The surface this antibody Fv covers on 4a-hydroxytetrahydrobiopterin dehydratase from Chromatiaceae consists of one side of a helix and a neighbouring strand that runs into a loop. It offers arginines, hydrophobic side chains and exposed backbone.

Target sequence: MERKLVFADYELLREFLQRAGDLSEETGIYPNLSFGRTYVNLTLFADEQSGELTAESERFALRIDNLVEPPEEPMP

Starting Fv: VH: QVQLVQSGAEVKKPGSSVKVSCKASGGSLSSTEYILSWVRQAPGQGLEWMGGIDPDLGITNYAQKFQGRVTITADESTSTAYMELSSLRSEDTAVYYCARMGFSDENDVWGQGTTVTVSS VL: DIQMTQSPSSVSTSVGDRVTITCRASQDIRYDLAWYQQKPGKAPKLLIYDASKLASGVPSRFSGSGSGTDFTLTISTLQPEDFATYYCQQAFLSPWTFGGGTKVDIK

A model of the two together, with the target as the first chain:
């Protein structure tokens, strides 16, 4: 499972990396992170035995979505 | 104005390790606007990015080619970053640069380079 | 890893000529592309960042263009001090790979 995240600048990307790191420390789920100045590719790997993401990993992914997805503005 | 000053040249035997230092002078190593990177260049060859560290967060990233052999650290109290490369081979003979990579004119600073020679 | 294919590998040209160097990424890197100049025995120097933005102190004869996968560095009127090797680098995804370099020789 991948999350592809775009940021306006590195400062915002850095804030995300810090929050994602804190979440990993809290949950014990450590995604693979590949990133640049404005882009992060976050990868969660399926459990090798089941071939499926664990419930913990799926919940982690949803929490990552909440870190980057406050609605910009409500609809008019 | 920040300058990056690297440790001196090293001659190493195959199988050993090298640790190169990179000290920020005239300023702090810390910034919210760059990754401190290590880049090497073998004689007559191009530039090769090895890895980097966000000095404040301590988050590291390594090229897969070097994963397991390279360790990049930063010590904010001394404004010094380190790159340690283990299990040295003759192919690791190169000039090793540290560089602040923020991709703006204020944050593009390179060290002078450190020559590492691996020979028996 | 994102591969950066740089061409040509070398060019021999005259002072006053226009020089064009290309860099192709193996995938979309948006505008996260830098160009560096390196002279023998020296550390690289940033010329262009964000594909097209000129770094401070860099002469306006240097320009960069492109986005996505195809990028170009142009030297509009080559000067004697422009003999060097030029590298592109992507900063879109780690590892932040360099192109193979282009050596510009002045006749």
């Amino acid at each position: 499972m991948e999350r592809k995240l775009v940021f306006a600048d590195y400062e915002l990307l850095r804030e995300f990396l810090q929050r994602a790191g804190d979440l990993s420390e809290e949950t014990g789920i450590y995604p693979n992170l590949s990133f640049g100045r404005t882009y992060v590719n976050l990868t969660l790997f399926a459990d090798e035995q089941s071939g499926e993401l664990t419930a913990e990993s799926e919940r982690f992914a949803l929490r990552i979505d909440n870190l980057v997805e406050p609605p910009e503005e409500p609809m008019p | 104005q920040v300058q990056l000053v690297q440790s001196g040249a090293e001659v190493k035997k195959p199988g050993s390790s090298v640790k190169v230092s990179c000290k920020a002078s005239g300023g702090s190593l810390s910034s919210t606007e760059y990754i401190l990177s290590w880049v090497r260049q073998a004689p007559g060859q191009g530039l090769e990015w090895m890895g980097g560290i966000d000095p404040d967060l301590g988050i590291t990233n390594y090229a897969q080619k070097f994963q397991g052999r390279v360790t990049i650290t930063a010590d904010e109290s001394t404004s010094t970053a380190y790159m340690e490369l283990s299990s040295l081979r003759s192919e690791d003979t190169a000039v090793y640069y540290c560089a602040r990579m923020g991709f703006s004119d204020e944050n593009d600073v390179w060290g002078q380079g450190t020559t590492v020679t691996v020979s028996s | 890893d994102i591969q950066m294919t740089q061409s040509p590998s070398s060019v021999s040209t005259s002072v006053g000529d226009r020089v064009t160097i290309t860099c192709r990424a193996s995938q979309d890197i948006r505008y996260d592309l830098a160009w560096y100049q390196q002279k023998p025995g020296k550390a690289p120097k940033l010329l262009i960042y964000d594909a097209s933005k000129l770094a401070s102190g860099v002469p306006s004869r240097f320009s960069g263009s492109g986005s996505g996968t195809d990028f170009t560095l142009t030297i509009s009127t080559l000067q004697p001090e422009d003999f060097a090797t030029y590298y592109c680098q992507q900063a879109f995804l780690s590892p932040w790979t360099f192109g193979g370099g282009t050596k510009v020789d002045i006749k």

Binder residues are marked HC for the heavy chain or LC for the light chain and numbered sequentially along each; unmarked residues belong to the target. Every structure and outcome here is computed, and none has been confirmed by experiment.

At the start, HC D54 and HC D56 form salt bridges with R14 on the helix. LC D32 and LC D50 pair with R37 in the loop, while CDR-L3 hydrogen bonds to the backbone from F35 to R37.

The first variant, HC D54E in CDR-H2, scores above the starting design and becomes the running best. Glutamate keeps the salt bridge to R14 and also lies against it, plausibly because of its extra methylene. Nearby, HC I59 gains contact with L33, while HC N61 leaves F35.

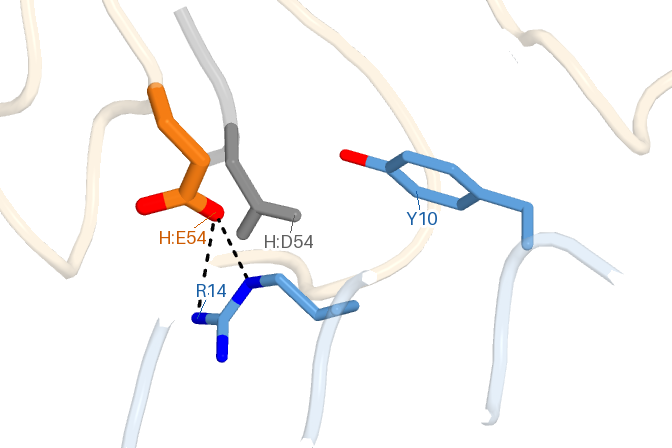
HC D54E near Y10 and R14, with the old side chain gray, the new one orange and target residues blue. Throughout, dashed lines are the polar contacts of just the one model drawn; the text counts only contacts that most of the models share.

With HC F103L, LC Y31D and LC D32E, predicted affinity decreases, and the changes are dropped. LC E32 preserves the salt bridge to R37, but HC L103 and LC D31 lose the contacts their aromatic predecessors make there, and the backbone bond from LC A91 goes too. R37 seems to need more than an opposite charge.

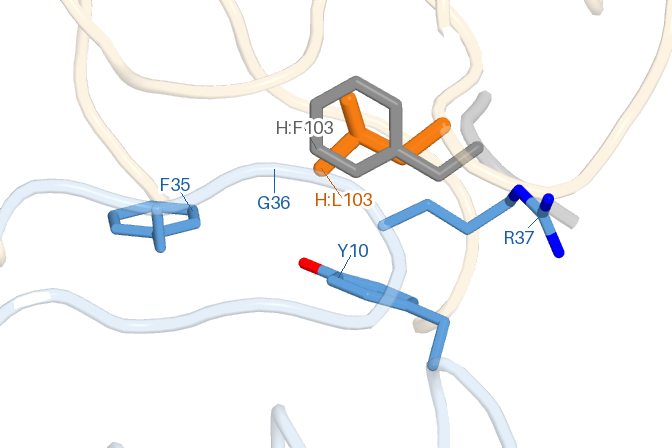
HC F103L with Y10, F35, G36 and R37.

HC E33G with HC T60I is predicted to be beneficial, and both join the running best. The CDR-H1 glycine only grazes Y10 and R14, and HC position 60 makes no lasting contact before or after. The gains appear elsewhere, with HC I59 meeting F35 and LC Y31 and LC D32 settling against T38, so the effect may be indirect.

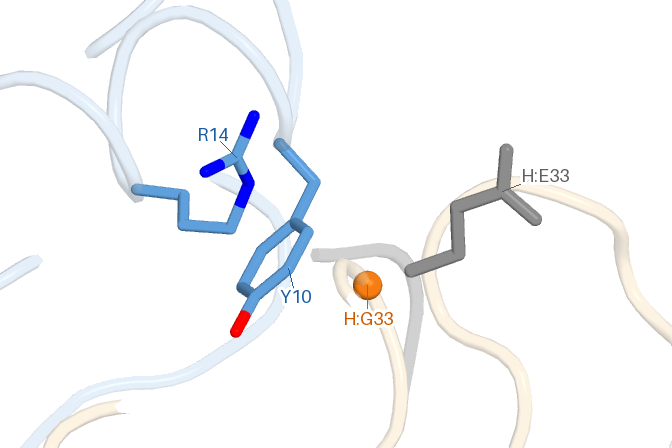
HC E33G beside Y10 and R14.

Pairing HC F103L with LC S94T is predicted to be neutral, so the running best stands. Leucine lies against Y10 and F35 through R37, without phenylalanine's backbone hydrogen bond to R37. Threonine keeps the bonds to F35 but loses serine's side-chain bond to S34. LC W96 disengages, perhaps offset by new contacts from HC S104 and HC D105.

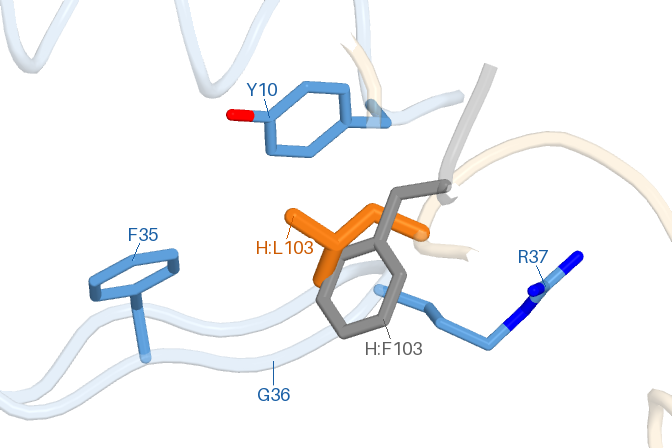
HC F103L among Y10, F35, G36 and R37.

The combination of HC G102R, HC F103L and LC D32F scores far below the running best. The model cannot place this variant reliably, so there are no new contacts to read. Adding a positive charge and removing a negative one near R37 is a plausible cause.

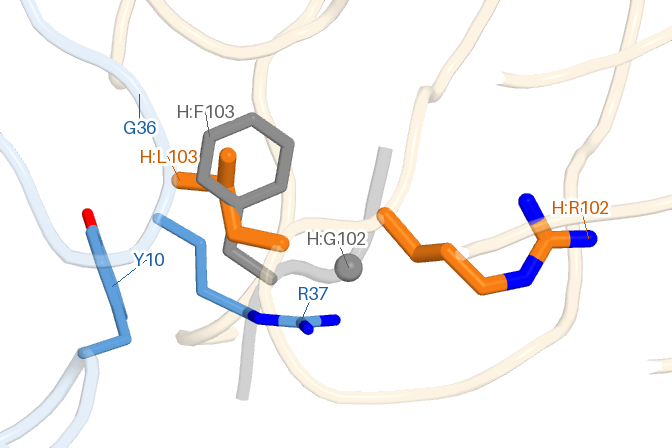
HC F103L and HC G102R with Y10, G36 and R37.

HC F103I plus LC D50R is expected to reduce affinity sharply. Isoleucine retains most of phenylalanine's contacts, losing G36. In CDR-L2, however, the salt bridge to R37 gives way to an arginine beside an arginine. Repulsion is the likelier explanation, although the changes are not tested separately.

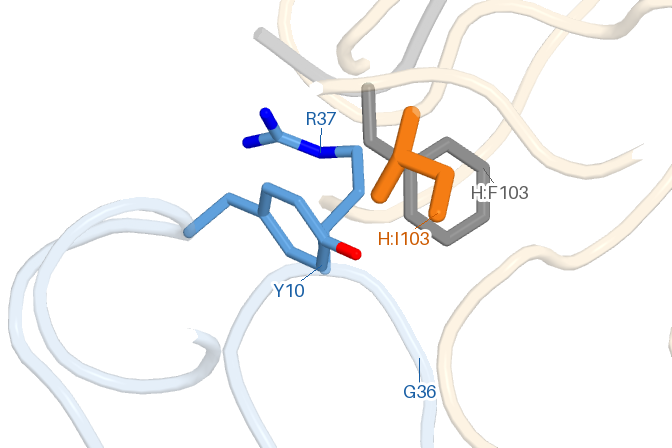
HC F103I beside Y10, G36 and R37.

A variant carrying LC R30H and LC S94T is less likely to bind, by the model. The shorter histidine bonds to Y39, giving up arginine's bond to T38, and threonine again lacks the side-chain bond to S34. LC Y31 and LC D32 also lose interactions with T38, which new bonds to R37 apparently fail to make up for.

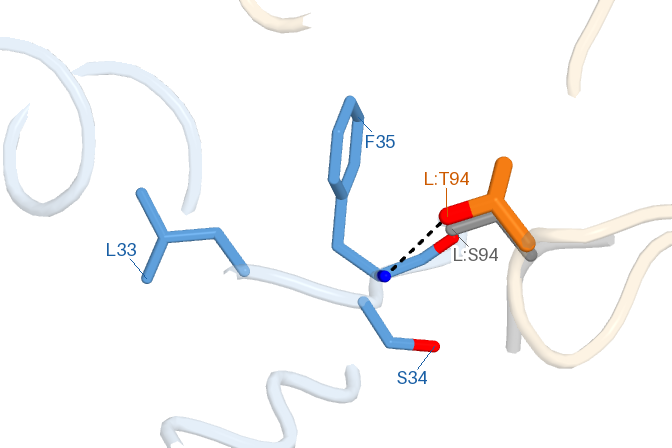
LC S94T with L33, S34 and F35.

Together, HC T32F, HC S104V and LC F92Y are predicted to be deleterious. HC F32 adds E11 to the contact with R14, HC V104 rests on Y10 and E11, and LC Y92 preserves the interactions with G36 and Y39. The contacts do not explain the decline.

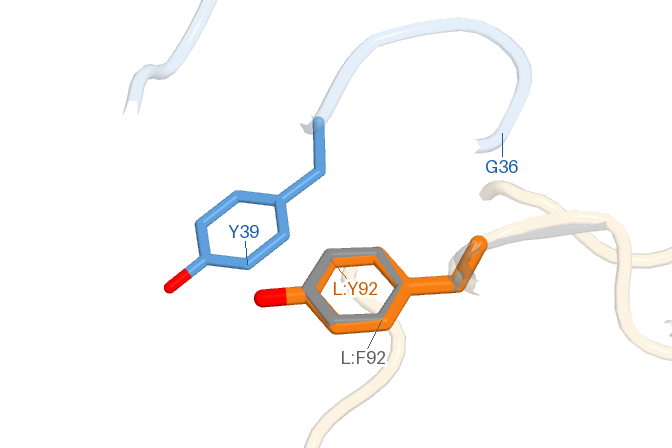
LC F92Y next to G36 and Y39.

For HC N61I with LC D32F, predicted affinity decreases steeply. Isoleucine exchanges a hydrogen bond to the L33 backbone for contact with F35, and phenylalanine exchanges one to T38 for contact with R37. Neither new side chain can hydrogen bond, which suggests that hydrophobic contact is a poor replacement here.

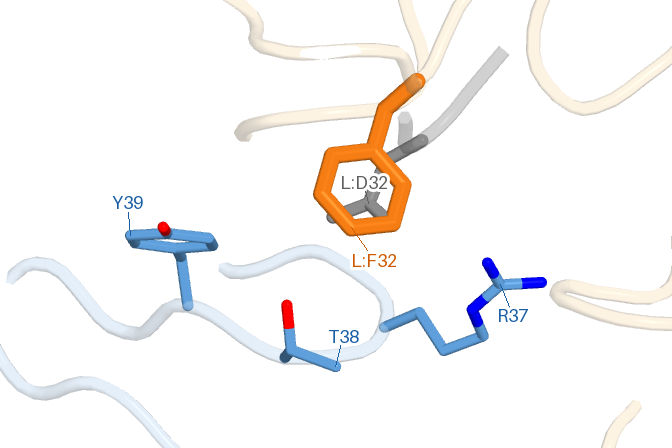
LC D32F with R37, T38 and Y39.

HC N61W and HC S104F give a variant that scores far below the running best. Tryptophan touches F35 but forfeits the bond to L33. HC F104 spreads over Y10, G36 and R37, whereas serine hardly reaches the target. Meanwhile HC F103 loses Y10 and HC I59 loses F35, so the added rings may displace their neighbours.

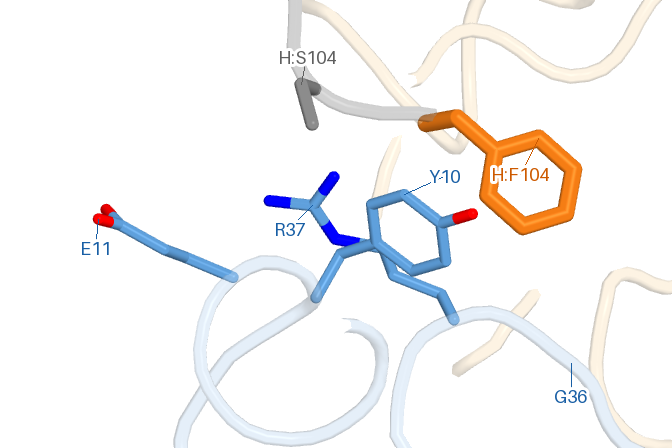
HC S104F with Y10, E11, G36 and R37.

HC E106D with LC L93Q scores about level with the running best and is not kept. The shorter aspartate loses a salt bridge to R37, while glutamine stays against S34 and Y39 but leaves F35. This particular bridge may be dispensable, unless the other change compensates.

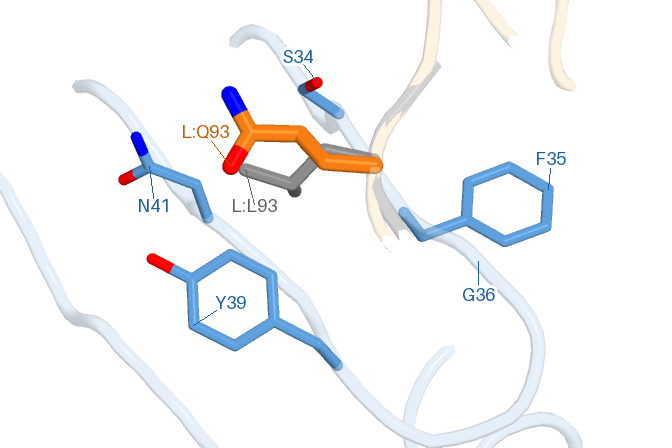
LC L93Q near S34, F35, G36, Y39 and N41.

The set HC T32P, LC L93D and LC S94T is expected to enhance affinity and becomes the running best. Where HC T32 simply rests on R14, proline bonds to it through the backbone and reaches L17 and Q18; the adjacent HC G33 gains a bond to Y10. LC D93 hydrogen bonds to S34 and the F35 backbone, as leucine's side chain cannot, while LC T94 holds F35 and releases S34. Earlier variants containing LC S94T show no gain, so a stiffer CDR-H1 or the new polar contacts may be responsible, though neither is isolated.

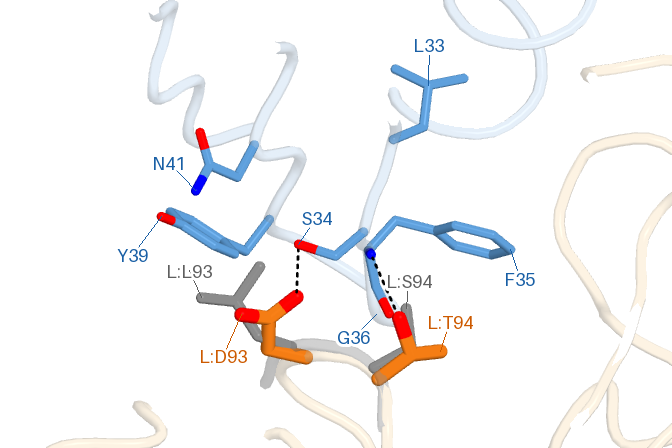
LC L93D and LC S94T with L33 through G36, Y39 and N41.

Adding HC G102N, HC F103Q and LC T94R makes binding far less likely, by the model, and no dependable arrangement emerges. In the running best, HC G102 bonds to R37 through its backbone, HC F103 lies against R37, and LC T94 bonds to F35. Larger side chains in place of the glycine and threonine may disrupt this close fit.

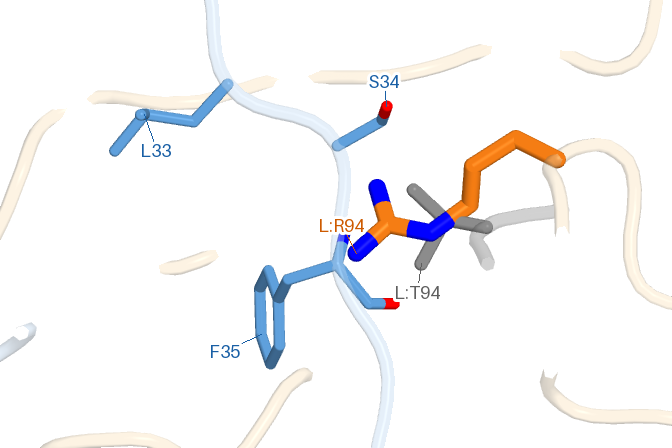
LC T94R, with the variant laid onto the earlier design's pose, beside L33, S34 and F35.

LC Y49M, LC F92R and LC W96L are together predicted to be strongly deleterious, leaving the complex too uncertain to interpret. The framework tyrosine only brushes R37, but LC F92 covers Y39, and LC W96 sits on F35 and G36 while bonding to the F35 backbone. Losing these CDR-L3 rings probably removes support along the loop.

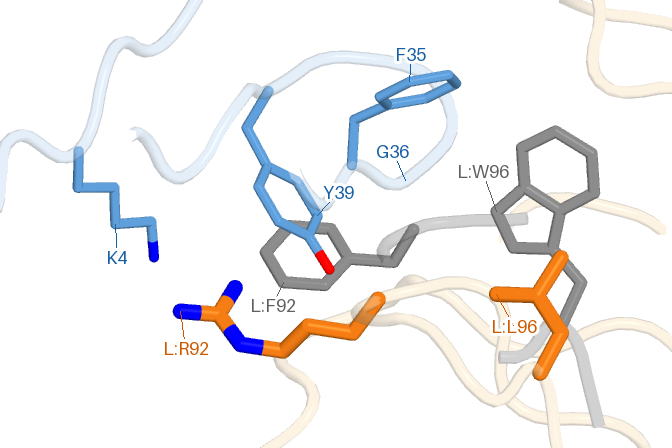
LC F92R and LC W96L with K4, F35, G36 and Y39.

The single change HC N107F scores far below the running best. The asparagine only skims Y10, and the variant has no reliable placement, so contacts offer no explanation. A bulky ring might alter the shape of CDR-H3.

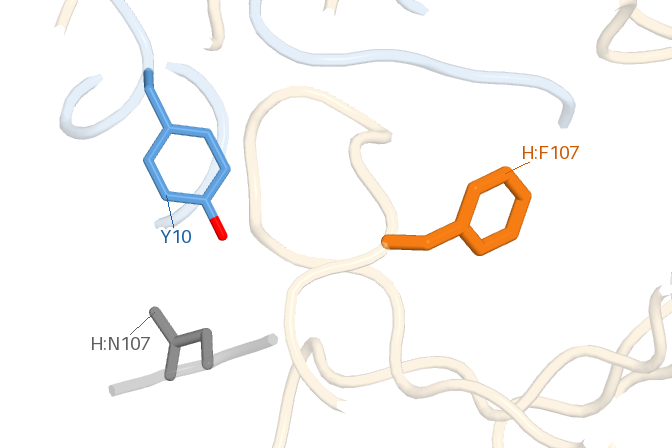
HC N107F near Y10, with the variant laid onto the earlier design's pose.

HC F103Q alone is expected to reduce affinity. Glutamine still lies against R37 and even adds a hydrogen bond through its backbone, yet HC P32 loses L17 and Q18, and LC W96 no longer rests on F35. A hydrophobic side chain here may help seat the wider interface, consistent with leucine being tolerated in one earlier pairing.

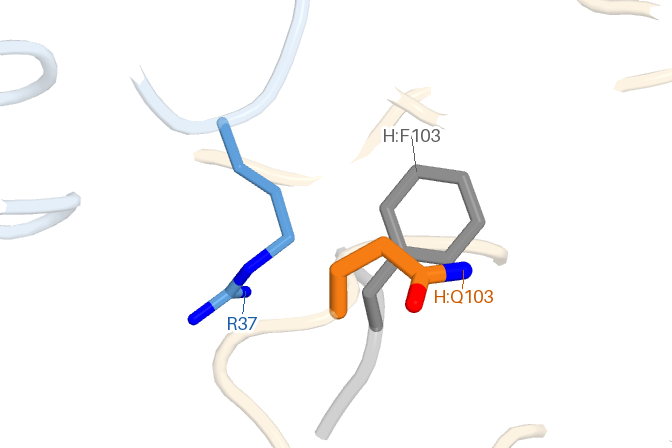
HC F103Q beside R37.

With HC I59Y, HC G102K and LC D32E, predicted affinity decreases greatly. Tyrosine adds bonds to the L17 and G21 backbone, and glutamate bridges to R37 while losing the bond to the T38 backbone. Lysine, though, loses glycine's bond to R37, and HC P32 comes off the helix even as HC E54 and HC D56 regain salt bridges to R14. Every variant replacing HC G102 fares much worse, which implicates that position without isolating it.

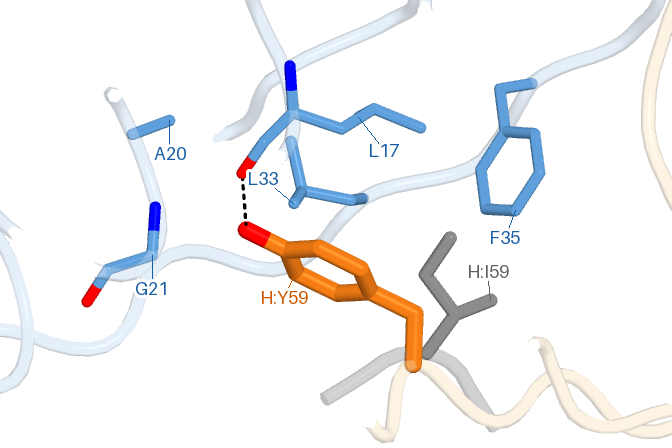
HC I59Y, with the old binder laid onto the new pose, near L17, A20, G21, L33 and F35.

LC P95D is predicted to be deleterious. Neither residue makes sustained contact with the target, but HC P32 slips from L17 and Q18 and LC D50 lies less closely against R37. Proline may matter because it holds CDR-L3 in shape.

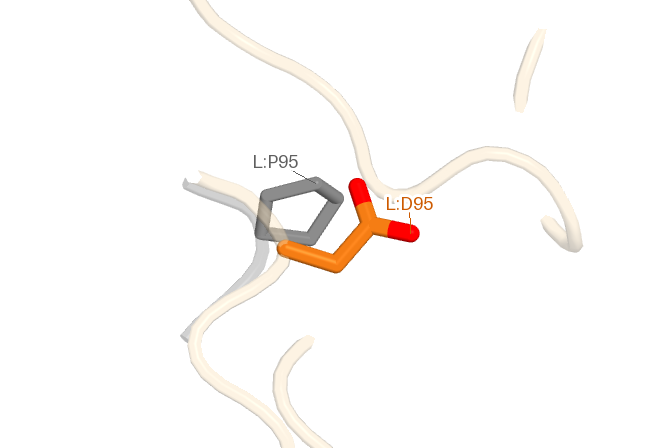
LC P95D, with no target residue close enough to be drawn.

The best design overall carries HC T32P, HC E33G, HC D54E, HC T60I, LC L93D and LC S94T. It scores far above the start, and the model is moderately confident of its interface.

Final Fv: VH: QVQLVQSGAEVKKPGSSVKVSCKASGGSLSSPGYILSWVRQAPGQGLEWMGGIEPDLGIINYAQKFQGRVTITADESTSTAYMELSSLRSEDTAVYYCARMGFSDENDVWGQGTTVTVSS VL: DIQMTQSPSSVSTSVGDRVTITCRASQDIRYDLAWYQQKPGKAPKLLIYDASKLASGVPSRFSGSGSGTDFTLTISTLQPEDFATYYCQQAFDTPWTFGGGTKVDIK

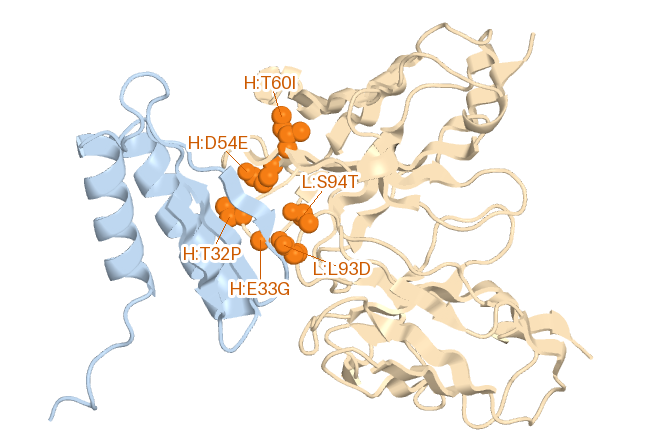
The whole final complex, with the target pale blue, the binder pale orange and side chains that differ from the start as orange spheres.

The predictions favor a binder that follows the target closely from S34 to Y39. LC positions 91, 92 and 94 pair with its backbone, supported by aromatic rings at LC 92 and LC 96, a hydrogen-bond acceptor at LC 93 and a small hydroxyl side chain at LC 94. T38 is best served by the polar and aromatic group of LC R30, LC Y31 and LC D32. Around R37, the preferred arrangement is an acid at LC 50, glycine at HC 102 and a hydrophobic residue such as phenylalanine at HC 103.

On the helix side, the model favors compact HC P32 and HC G33, with aliphatic HC L57 and HC I59 covering L17, L33 and F35. Glutamate at HC 54 helps when introduced, although its salt bridge is absent from the final complex. The predictions disfavor variants that put positive charge near R37, hydrophobic residues at HC 61 or LC 32, or bulk at HC 104 or HC 107, as well as aspartate in place of LC P95. Extra contacts are no assurance of higher predicted affinity when they cost existing ones.